# Maturing a Nanobody Against a UPF0033 Domain-Containing Protein

The target was a UPF0033 domain-containing protein, and the binder was a nanobody.

Target, numbered from its first residue: MAEANEELDVRGLNCPQPILRLRVGLKKIKPGQVLQVIATDPGSTRDIMTFCEQTDNTLLSSSQEAGNYIFFIQKD

Starting nanobody, numbered straight along the chain: QVQLVESGGGLVQVGGSLRLSCVVSGSISSFYAMGWYRQAPGKRREMVADIKQLGGTKYAGSVKGRFTISRDNAKKTSYLQMNNVKPEDTGVYYCRLRSLGDYWGQGTQVTVSS

In silico complex, binder last:
């Protein structure tokens, strides 16, 4: 079971706020560490996947649970 | 359960080419990143190349322009095309898979000879 080093809760926020908060949250962790992100904006999956593909961060997991979108992101 | 099997290692002459393959077997999620690392004698294991789920790539500076990583998601396979190899490319090459788990292969030896 994967564990996150930090958690970021962006539920209730809409584009572009989840990505803006994600950038800030990733500054709180070191290379190799994992940030868990919880969002409710249905566009978050596409936005986070694109962000990770274009930056030095790697999306490890994308899932949905009870209306929440849950992501585990590793800083490269 | 999850296993990574490297192949394609061996002896190659300076300036030559070699293609490494890594096949993932077992039950994994459909979302994962794959990479290649290497370890030369007396040195620490270092990242060589990485490829993310949607094809985004990253390379060590020492291999940019010479090595190419790719993936075939249908076959759960990653490839490392090594061109214009140099003596410093000698080492054991390890496949890595990152998902909710972090998995490594057993390694395949690459030896560059003059």

The structures were all predicted, and each verdict on binding was computed from those modelled interfaces, not measured at the bench.

## Q53S and L100P

The starting nanobody served as the first template. This mutant changed Gln53, in CDR2, to serine and Leu100, in CDR3, to proline. The template had no reliable predicted placement on the target, so neither old residue could be assigned a contact.

In the model, the pair of mutations seemed to diminish affinity, and the template was kept. The mutant had no dependable placement either. Serine is shorter than glutamine, and proline is stiffer than leucine, but with no trustworthy interface on either side, the contacts could not explain the drop.

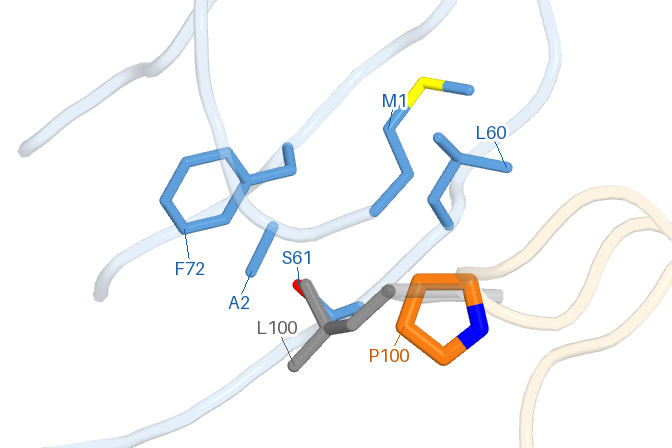
Close-up of L100P, with the old side chain in gray, the new one in orange and the target's Met1, Ala2, Leu60, Ser61 and Phe72 in blue. The close-ups each come from a single predicted structure, whose polar contacts are dashed; the text goes by what most predictions agree on, which may be fewer bonds.

## L54N and K58T

Two CDR2 positions changed next: Leu54 became asparagine and Lys58 became threonine. The template was still the starting nanobody, so what these residues touched remained unknown.

According to the prediction, the L54N and K58T mutant bound the target worse than the template did, and neither mutation was carried forward. No reliable pose emerged. The mutant gave up a greasy side chain at 54 and a positive charge at 58, but the models did not show which loss mattered, if either did.

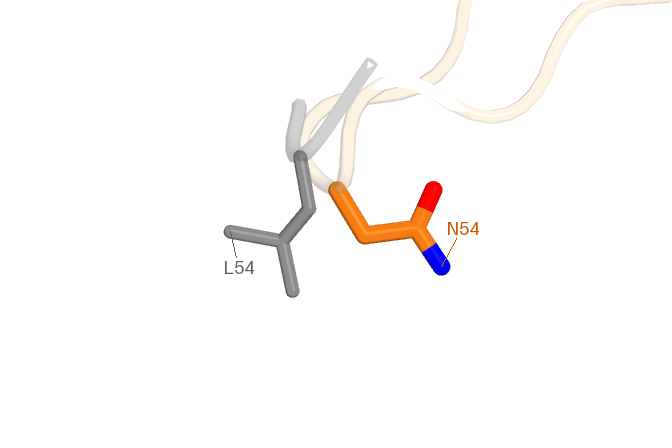
Close-up of L54N, with the old binder laid onto the new pose and no target residue close enough to be drawn.

## L100R and G101E

This mutant replaced two neighbors in CDR3. Leu100 became arginine, and Gly101 became glutamate. Neither old residue had a contact that could be trusted.

The predicted effect on binding was positive, and both mutations entered the template. The model now placed the nanobody with confidence. Arg100 formed a hydrogen bond between its own backbone and that of the target's Ala2, while its side chain lay against Ser61 and Phe72. Glu101 rested against Met1. Arginine's long side chain probably helped by covering more of the target's surface, though the two mutations arrived together and neither can claim the gain alone.

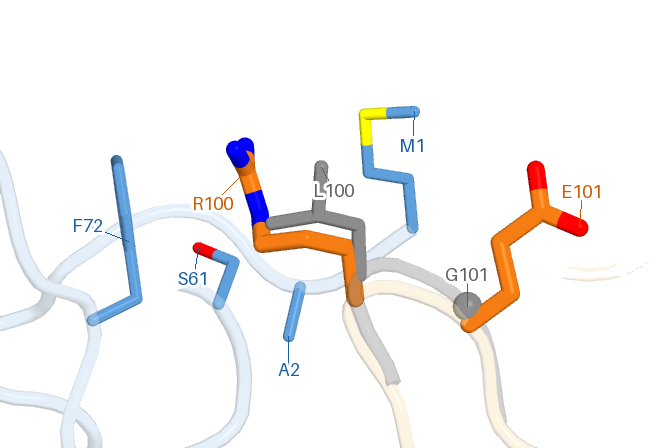
Close-up of L100R and G101E beside the target's Met1, Ala2, Ser61 and Phe72.

## L54E and G56I

With a confident pose in hand, the CDR2 contacts could be read. Leu54 sat against the target's Met49 and Glu53 and also hydrogen-bonded to Glu53 through its backbone. Gly56 made its own backbone hydrogen bond to Glu53. The mutant put glutamate at 54 and isoleucine at 56.

The modelled interaction between the target and this mutant suffered badly, and the template was unchanged. The confident placement vanished, and the old contacts could no longer be relied on. A likely contributor was charge: glutamate at 54 would bring a negative group toward the target's own negative Glu53. The share owed to G56I remained unknown.

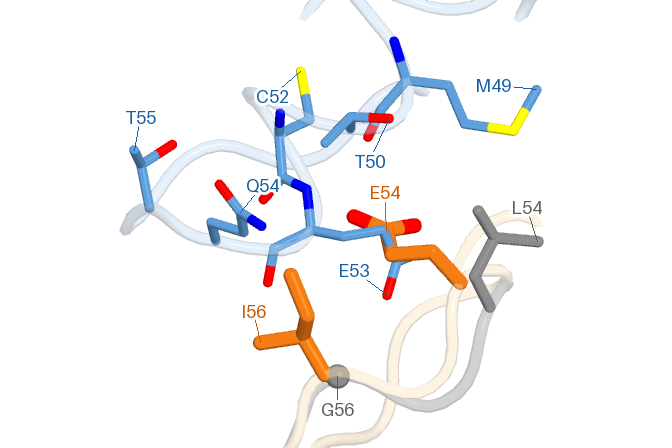
Close-up of L54E and G56I, with the mutant laid onto the earlier pose near the target's Met49, Thr50, Cys52, Glu53, Gln54 and Thr55.

## F31W and R100M

Phe31, in CDR1, was packed against the target's Met49, Leu59 and Ser62. Arg100 held its backbone bond to Ala2 and covered Ser61 and Phe72. The mutant carried tryptophan at 31 and methionine at 100.

What this mutant did to predicted binding, relative to the template, was essentially nothing, so the template stayed as it was, with Phe31 and Arg100. Trp31 leaned on Met49, Leu59 and Leu60, and its side chain gained a hydrogen bond to the backbone of Leu59. Met100 kept the backbone bond to Ala2 and packed against Ala2, Ser61 and Phe72. Elsewhere, the binder's Leu54 lost its packing on Met49. The likeliest reading is that one large aromatic stood in for another at 31, while methionine was long enough to cover the same patch at 100.

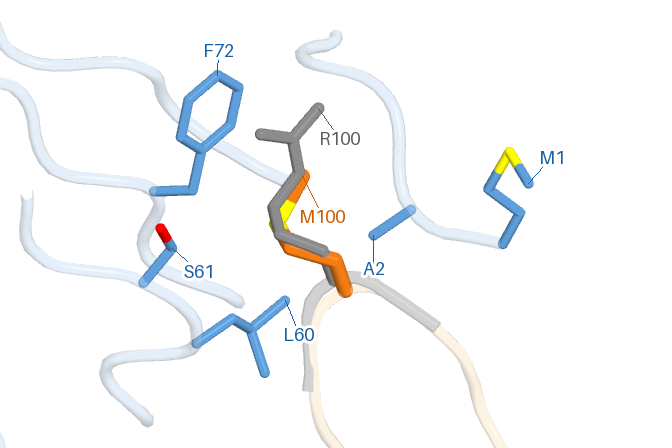
Close-up of R100M beside the target's Met1, Ala2, Leu60, Ser61 and Phe72.

## F31Y and A33F

Both mutations fell in CDR1. Phe31 still lay over Met49, Leu59 and Ser62, and Ala33 made only a light contact with the target's Thr58. The mutant had tyrosine at 31 and phenylalanine at 33.

Together, F31Y and A33F seemed to diminish predicted affinity sharply, and the template was retained. The model lost its confident placement. Phenylalanine is far bulkier than alanine, so crowding at 33 is a plausible cause, but F31Y was never tried alone.

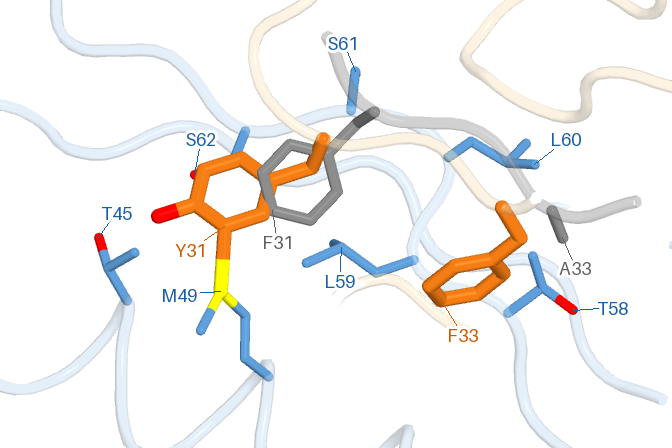
Close-up of F31Y and A33F near the target's Thr45, Met49, Thr58, Leu59, Leu60, Ser61 and Ser62.

## K52H and R98L

These positions carried much of the template's polar contact. Lys52, in CDR2, used its side chain to hydrogen-bond to the backbones of the target's Cys52, Thr55 and Asn57. It also packed on Glu53 and formed a salt bridge with Asp76. Arg98, in CDR3, hydrogen-bonded to Thr58 and Gln74, lay against Thr58 and shared the salt bridge to Asp76. The mutant had histidine at 52 and leucine at 98.

According to the prediction, it bound the target far worse than the template, which therefore did not change. No trustworthy pose was left. Leucine has no charge with which to pair with Asp76, and histidine is shorter than lysine and mostly neutral, so lost charge pairing is a reasonable inference.

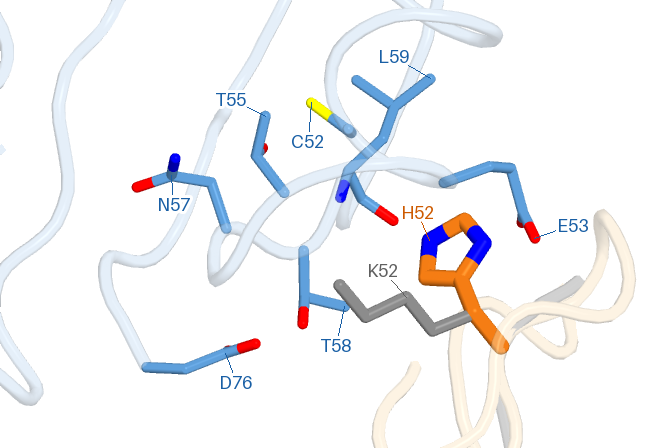
Close-up of K52H, with the mutant laid onto the earlier pose near the target's Cys52, Glu53, Thr55, Asn57, Thr58, Leu59 and Asp76.

## G56S and R100P

Gly56 gave a backbone hydrogen bond to the target's Glu53, and Arg100 held Ala2 through its backbone while covering Ser61 and Phe72. Serine replaced the first and proline the second.

The predicted effect on binding was negative, and neither mutation was kept. The interface could no longer be placed with confidence. Proline is stiffer and shorter than arginine, which may have cost the contacts at 100, although G56S came along with it.

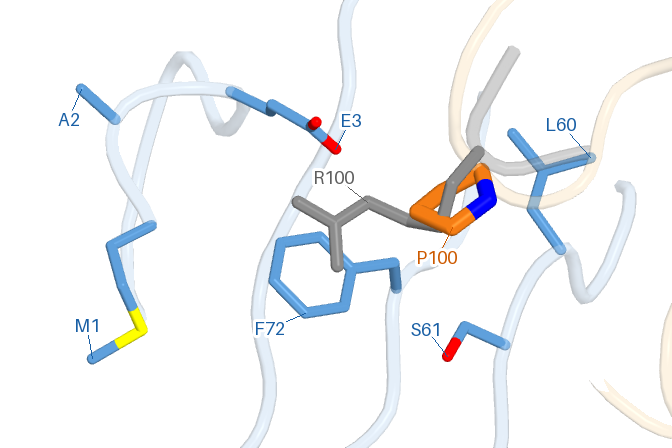
Close-up of R100P beside the target's Met1, Ala2, Glu3, Leu60, Ser61 and Phe72.

## G55S and R100P

The same proline was then paired with a different CDR2 mutation. Gly55, like Gly56, made a backbone hydrogen bond to Glu53, and here it became serine. Arg100 had its usual contacts with Ala2, Ser61 and Phe72.

The modelled interaction suffered heavily, and the template stood. Again the pose was not dependable. R100P was common to this mutant and the previous one, but the contacts did not explain why this drop was the larger.

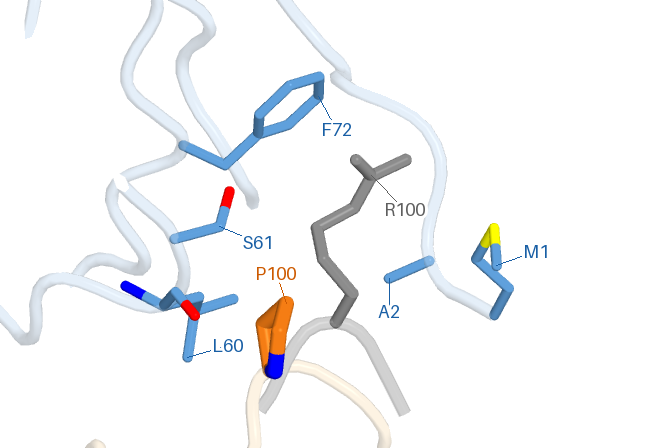
Close-up of R100P, with the mutant laid onto the earlier pose beside the target's Met1, Ala2, Leu60, Ser61 and Phe72.

## R98E and R100M

Both CDR3 arginines changed. Arg98, bonded to Thr58, Gln74 and Asp76, became glutamate. Arg100, in contact with Ala2, Ser61 and Phe72, became methionine.

What this mutant did to predicted binding was reduce it greatly, and the template was left alone. Its confident placement disappeared. R98E swapped a positive charge for a negative one near the target's negative Asp76, so repulsion is a likely cause. Methionine at 100 had cost nothing alongside F31W, which adds to the suspicion about 98 without proving it.

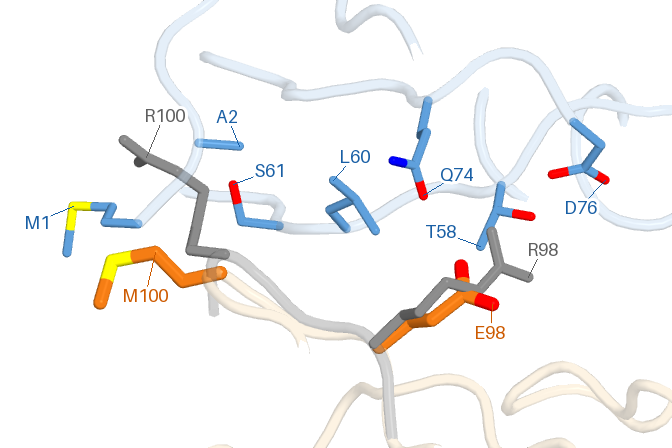
Close-up of R98E and R100M, with the mutant laid onto the earlier pose near the target's Met1, Ala2, Thr58, Leu60, Ser61, Gln74 and Asp76.

## F31D and R100V

Phe31, resting on Met49, Leu59 and Ser62, became aspartate. Arg100, on Ala2, Ser61 and Phe72, became valine.

The two mutations seemed to diminish predicted affinity severely, so the template kept its phenylalanine and arginine. No firm pose survived. A charged aspartate suits the greasy surface of Met49 and Leu59 poorly, a probable factor, though valine's shorter side chain may also have contributed.

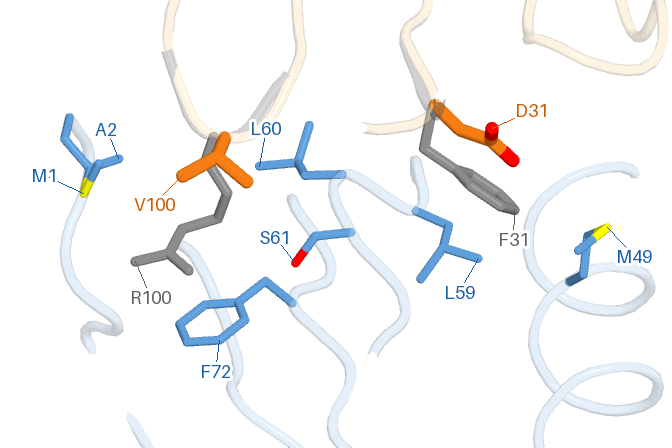
Close-up of F31D and R100V, with the mutant laid onto the earlier pose near the target's Met1, Ala2, Met49, Leu59, Leu60, Ser61 and Phe72.

## K52F and G55K

Lys52, with its side-chain bonds to the backbones of Cys52, Thr55 and Asn57 and its salt bridge to Asp76, became phenylalanine. Gly55, bonded through its backbone to Glu53, became lysine.

According to the prediction, this mutant bound much worse than the template, and neither mutation was retained. The placement became unreliable. Phenylalanine can neither pair with Asp76 nor hydrogen-bond through its side chain, which probably hurt. The new positive charge at 55 evidently did not make up for it.

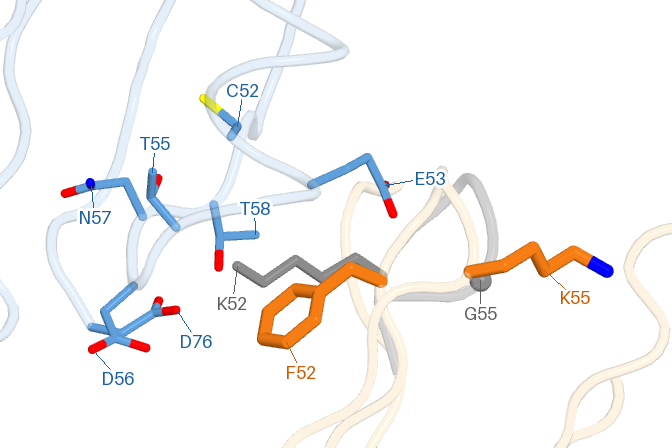
Close-up of K52F and G55K, with the mutant laid onto the earlier pose near the target's Cys52, Glu53, Thr55, Asp56, Asn57, Thr58 and Asp76.

## A33H and G55M

Two small residues grew larger. Ala33, lightly touching Thr58, became histidine, and Gly55, bonded through its backbone to Glu53, became methionine.

The predicted effect on binding was strongly negative, and the template persisted. The model could not settle on a pose. Added bulk in tight places is the simplest inference, but which position suffered more cannot be told.

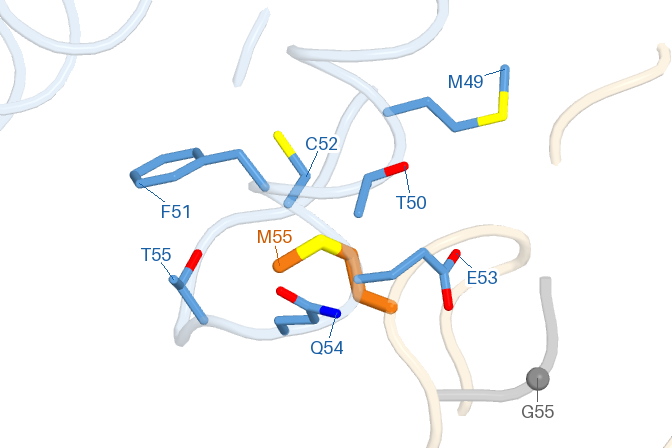
Close-up of G55M, with the mutant laid onto the earlier pose near the target's Met49, Thr50, Phe51, Cys52, Glu53, Gln54 and Thr55.

## R98I and R100F

The CDR3 arginines changed together once more. Arg98, with its links to Thr58, Gln74 and Asp76, became isoleucine, and Arg100, on Ala2, Ser61 and Phe72, became phenylalanine.

The modelled interaction was badly damaged, and both arginines stayed in the template. Confidence in the pose was lost. Isoleucine cannot replace arginine's charge or its hydrogen bonds, a likely reason for at least part of the fall.

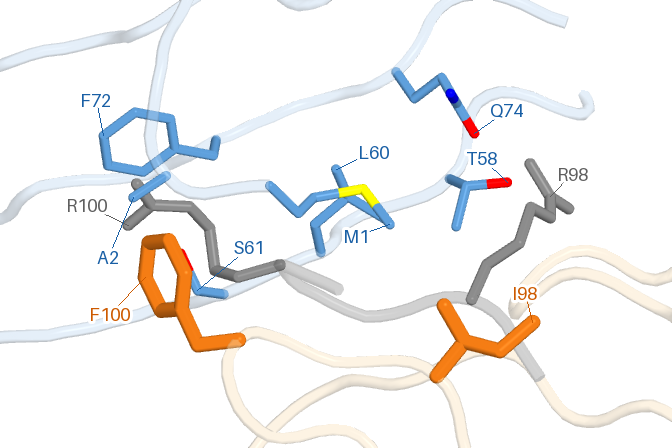
Close-up of R98I and R100F near the target's Met1, Ala2, Thr58, Leu60, Ser61, Phe72 and Gln74.

## F31G and Q53Y

Phe31 packed against Met49, Leu59 and Ser62, while Gln53 offered a backbone hydrogen bond to the target's Glu53. The mutant had glycine at 31 and tyrosine at 53.

What it did to predicted binding, relative to the template, was improve it greatly, and both mutations were carried forward. Gly31 kept only slight contact with Met49 and Leu59 through Ser62. Tyr53 lay against Met49 and retained the backbone bond to Glu53. Ser30 gained a backbone-to-backbone bond with Ser62, and the side chain of Ser99 gained one to the backbone of Leu60. There were losses too: Lys58 gave up a salt bridge with Asp56, and Arg98 gave up its hydrogen bond to Thr58 and its salt bridge with Asp76. Perhaps the aromatic ring at 53 took over the cover of Met49 that Phe31 had provided.

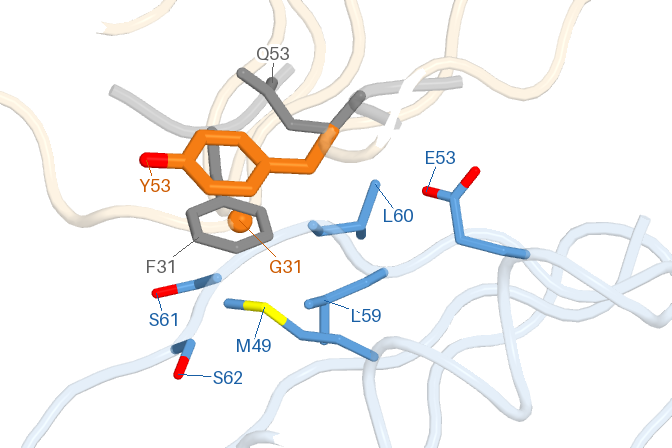
Close-up of F31G and Q53Y near the target's Met49, Glu53, Leu59, Leu60, Ser61 and Ser62.

## G55S and G56T

In the updated template, Gly55 and Gly56 each still made a backbone hydrogen bond to the target's Glu53. Serine replaced the first and threonine the second.

These mutations seemed to enhance predicted affinity, and both were adopted. Ser55 made only a light contact with Glu53. Thr56 kept the backbone bond and added a side-chain hydrogen bond to the same residue. Threonine's polar hydroxyl, which glycine lacks, probably accounts for some of the gain.

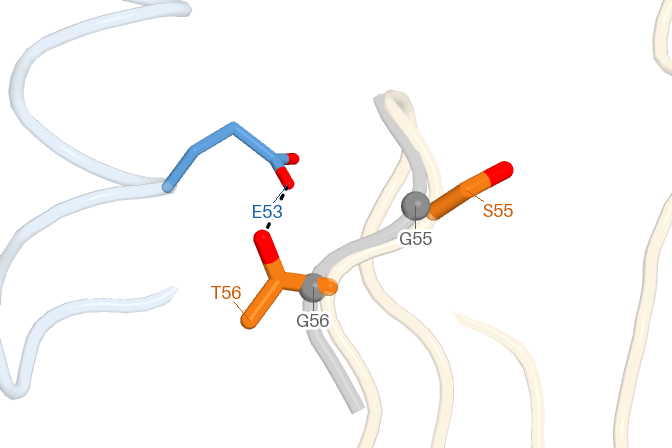
Close-up of G55S and G56T beside the target's Glu53.

## The final design

The last template was the best design overall, with predicted binding far better than that of the starting nanobody. It carried L100R, G101E, F31G, Q53Y, G55S and G56T.

Final nanobody: QVQLVESGGGLVQVGGSLRLSCVVSGSISSGYAMGWYRQAPGKRREMVADIKYLSTTKYAGSVKGRFTISRDNAKKTSYLQMNNVKPEDTGVYYCRLRSREDYWGQGTQVTVSS

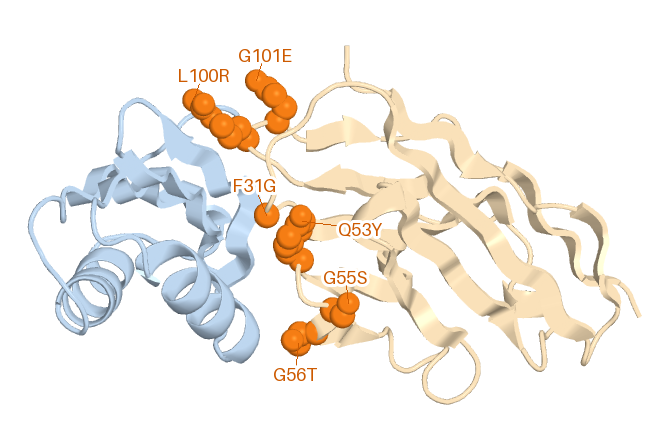
The whole final complex, with the target in pale blue, the binder in pale orange and the side chains that differ from the start shown as orange spheres.

## What this target wants from a binder

The predictions favor a CDR2 that gathers around the target's Glu53. In the final model, binder residues 53, 54 and 56 all bonded to it through their backbones. Position 53 did well with an aromatic that could cover Met49. Position 54 favored greasy leucine; asparagine and glutamate both appeared in weaker mutants. Position 56 suited a small polar residue such as threonine, though serine there had failed alongside R100P. At 55, serine fared badly with R100P and well with G56T, so its partners seem to matter, while lysine and methionine appeared only in much weaker mutants.

Positive charge was favored at 52 and 98. Lys52 still held the backbones of Cys52, Thr55 and Asn57 in the final model, and Arg98 still held Gln74. Every replacement tried at either position came with a large predicted loss, always beside a second mutation.

At 100, a long side chain that covers Ser61 and Phe72 looked best. Arginine served, and methionine matched it once; proline, valine and phenylalanine appeared only in weaker mutants. Position 31 did not need its aromatic once tyrosine was at 53, but aspartate is best avoided. Position 33 is safest left small.

Most of these lessons come from paired mutations, so they are leads to test one at a time, and whether the final design truly binds is still unknown.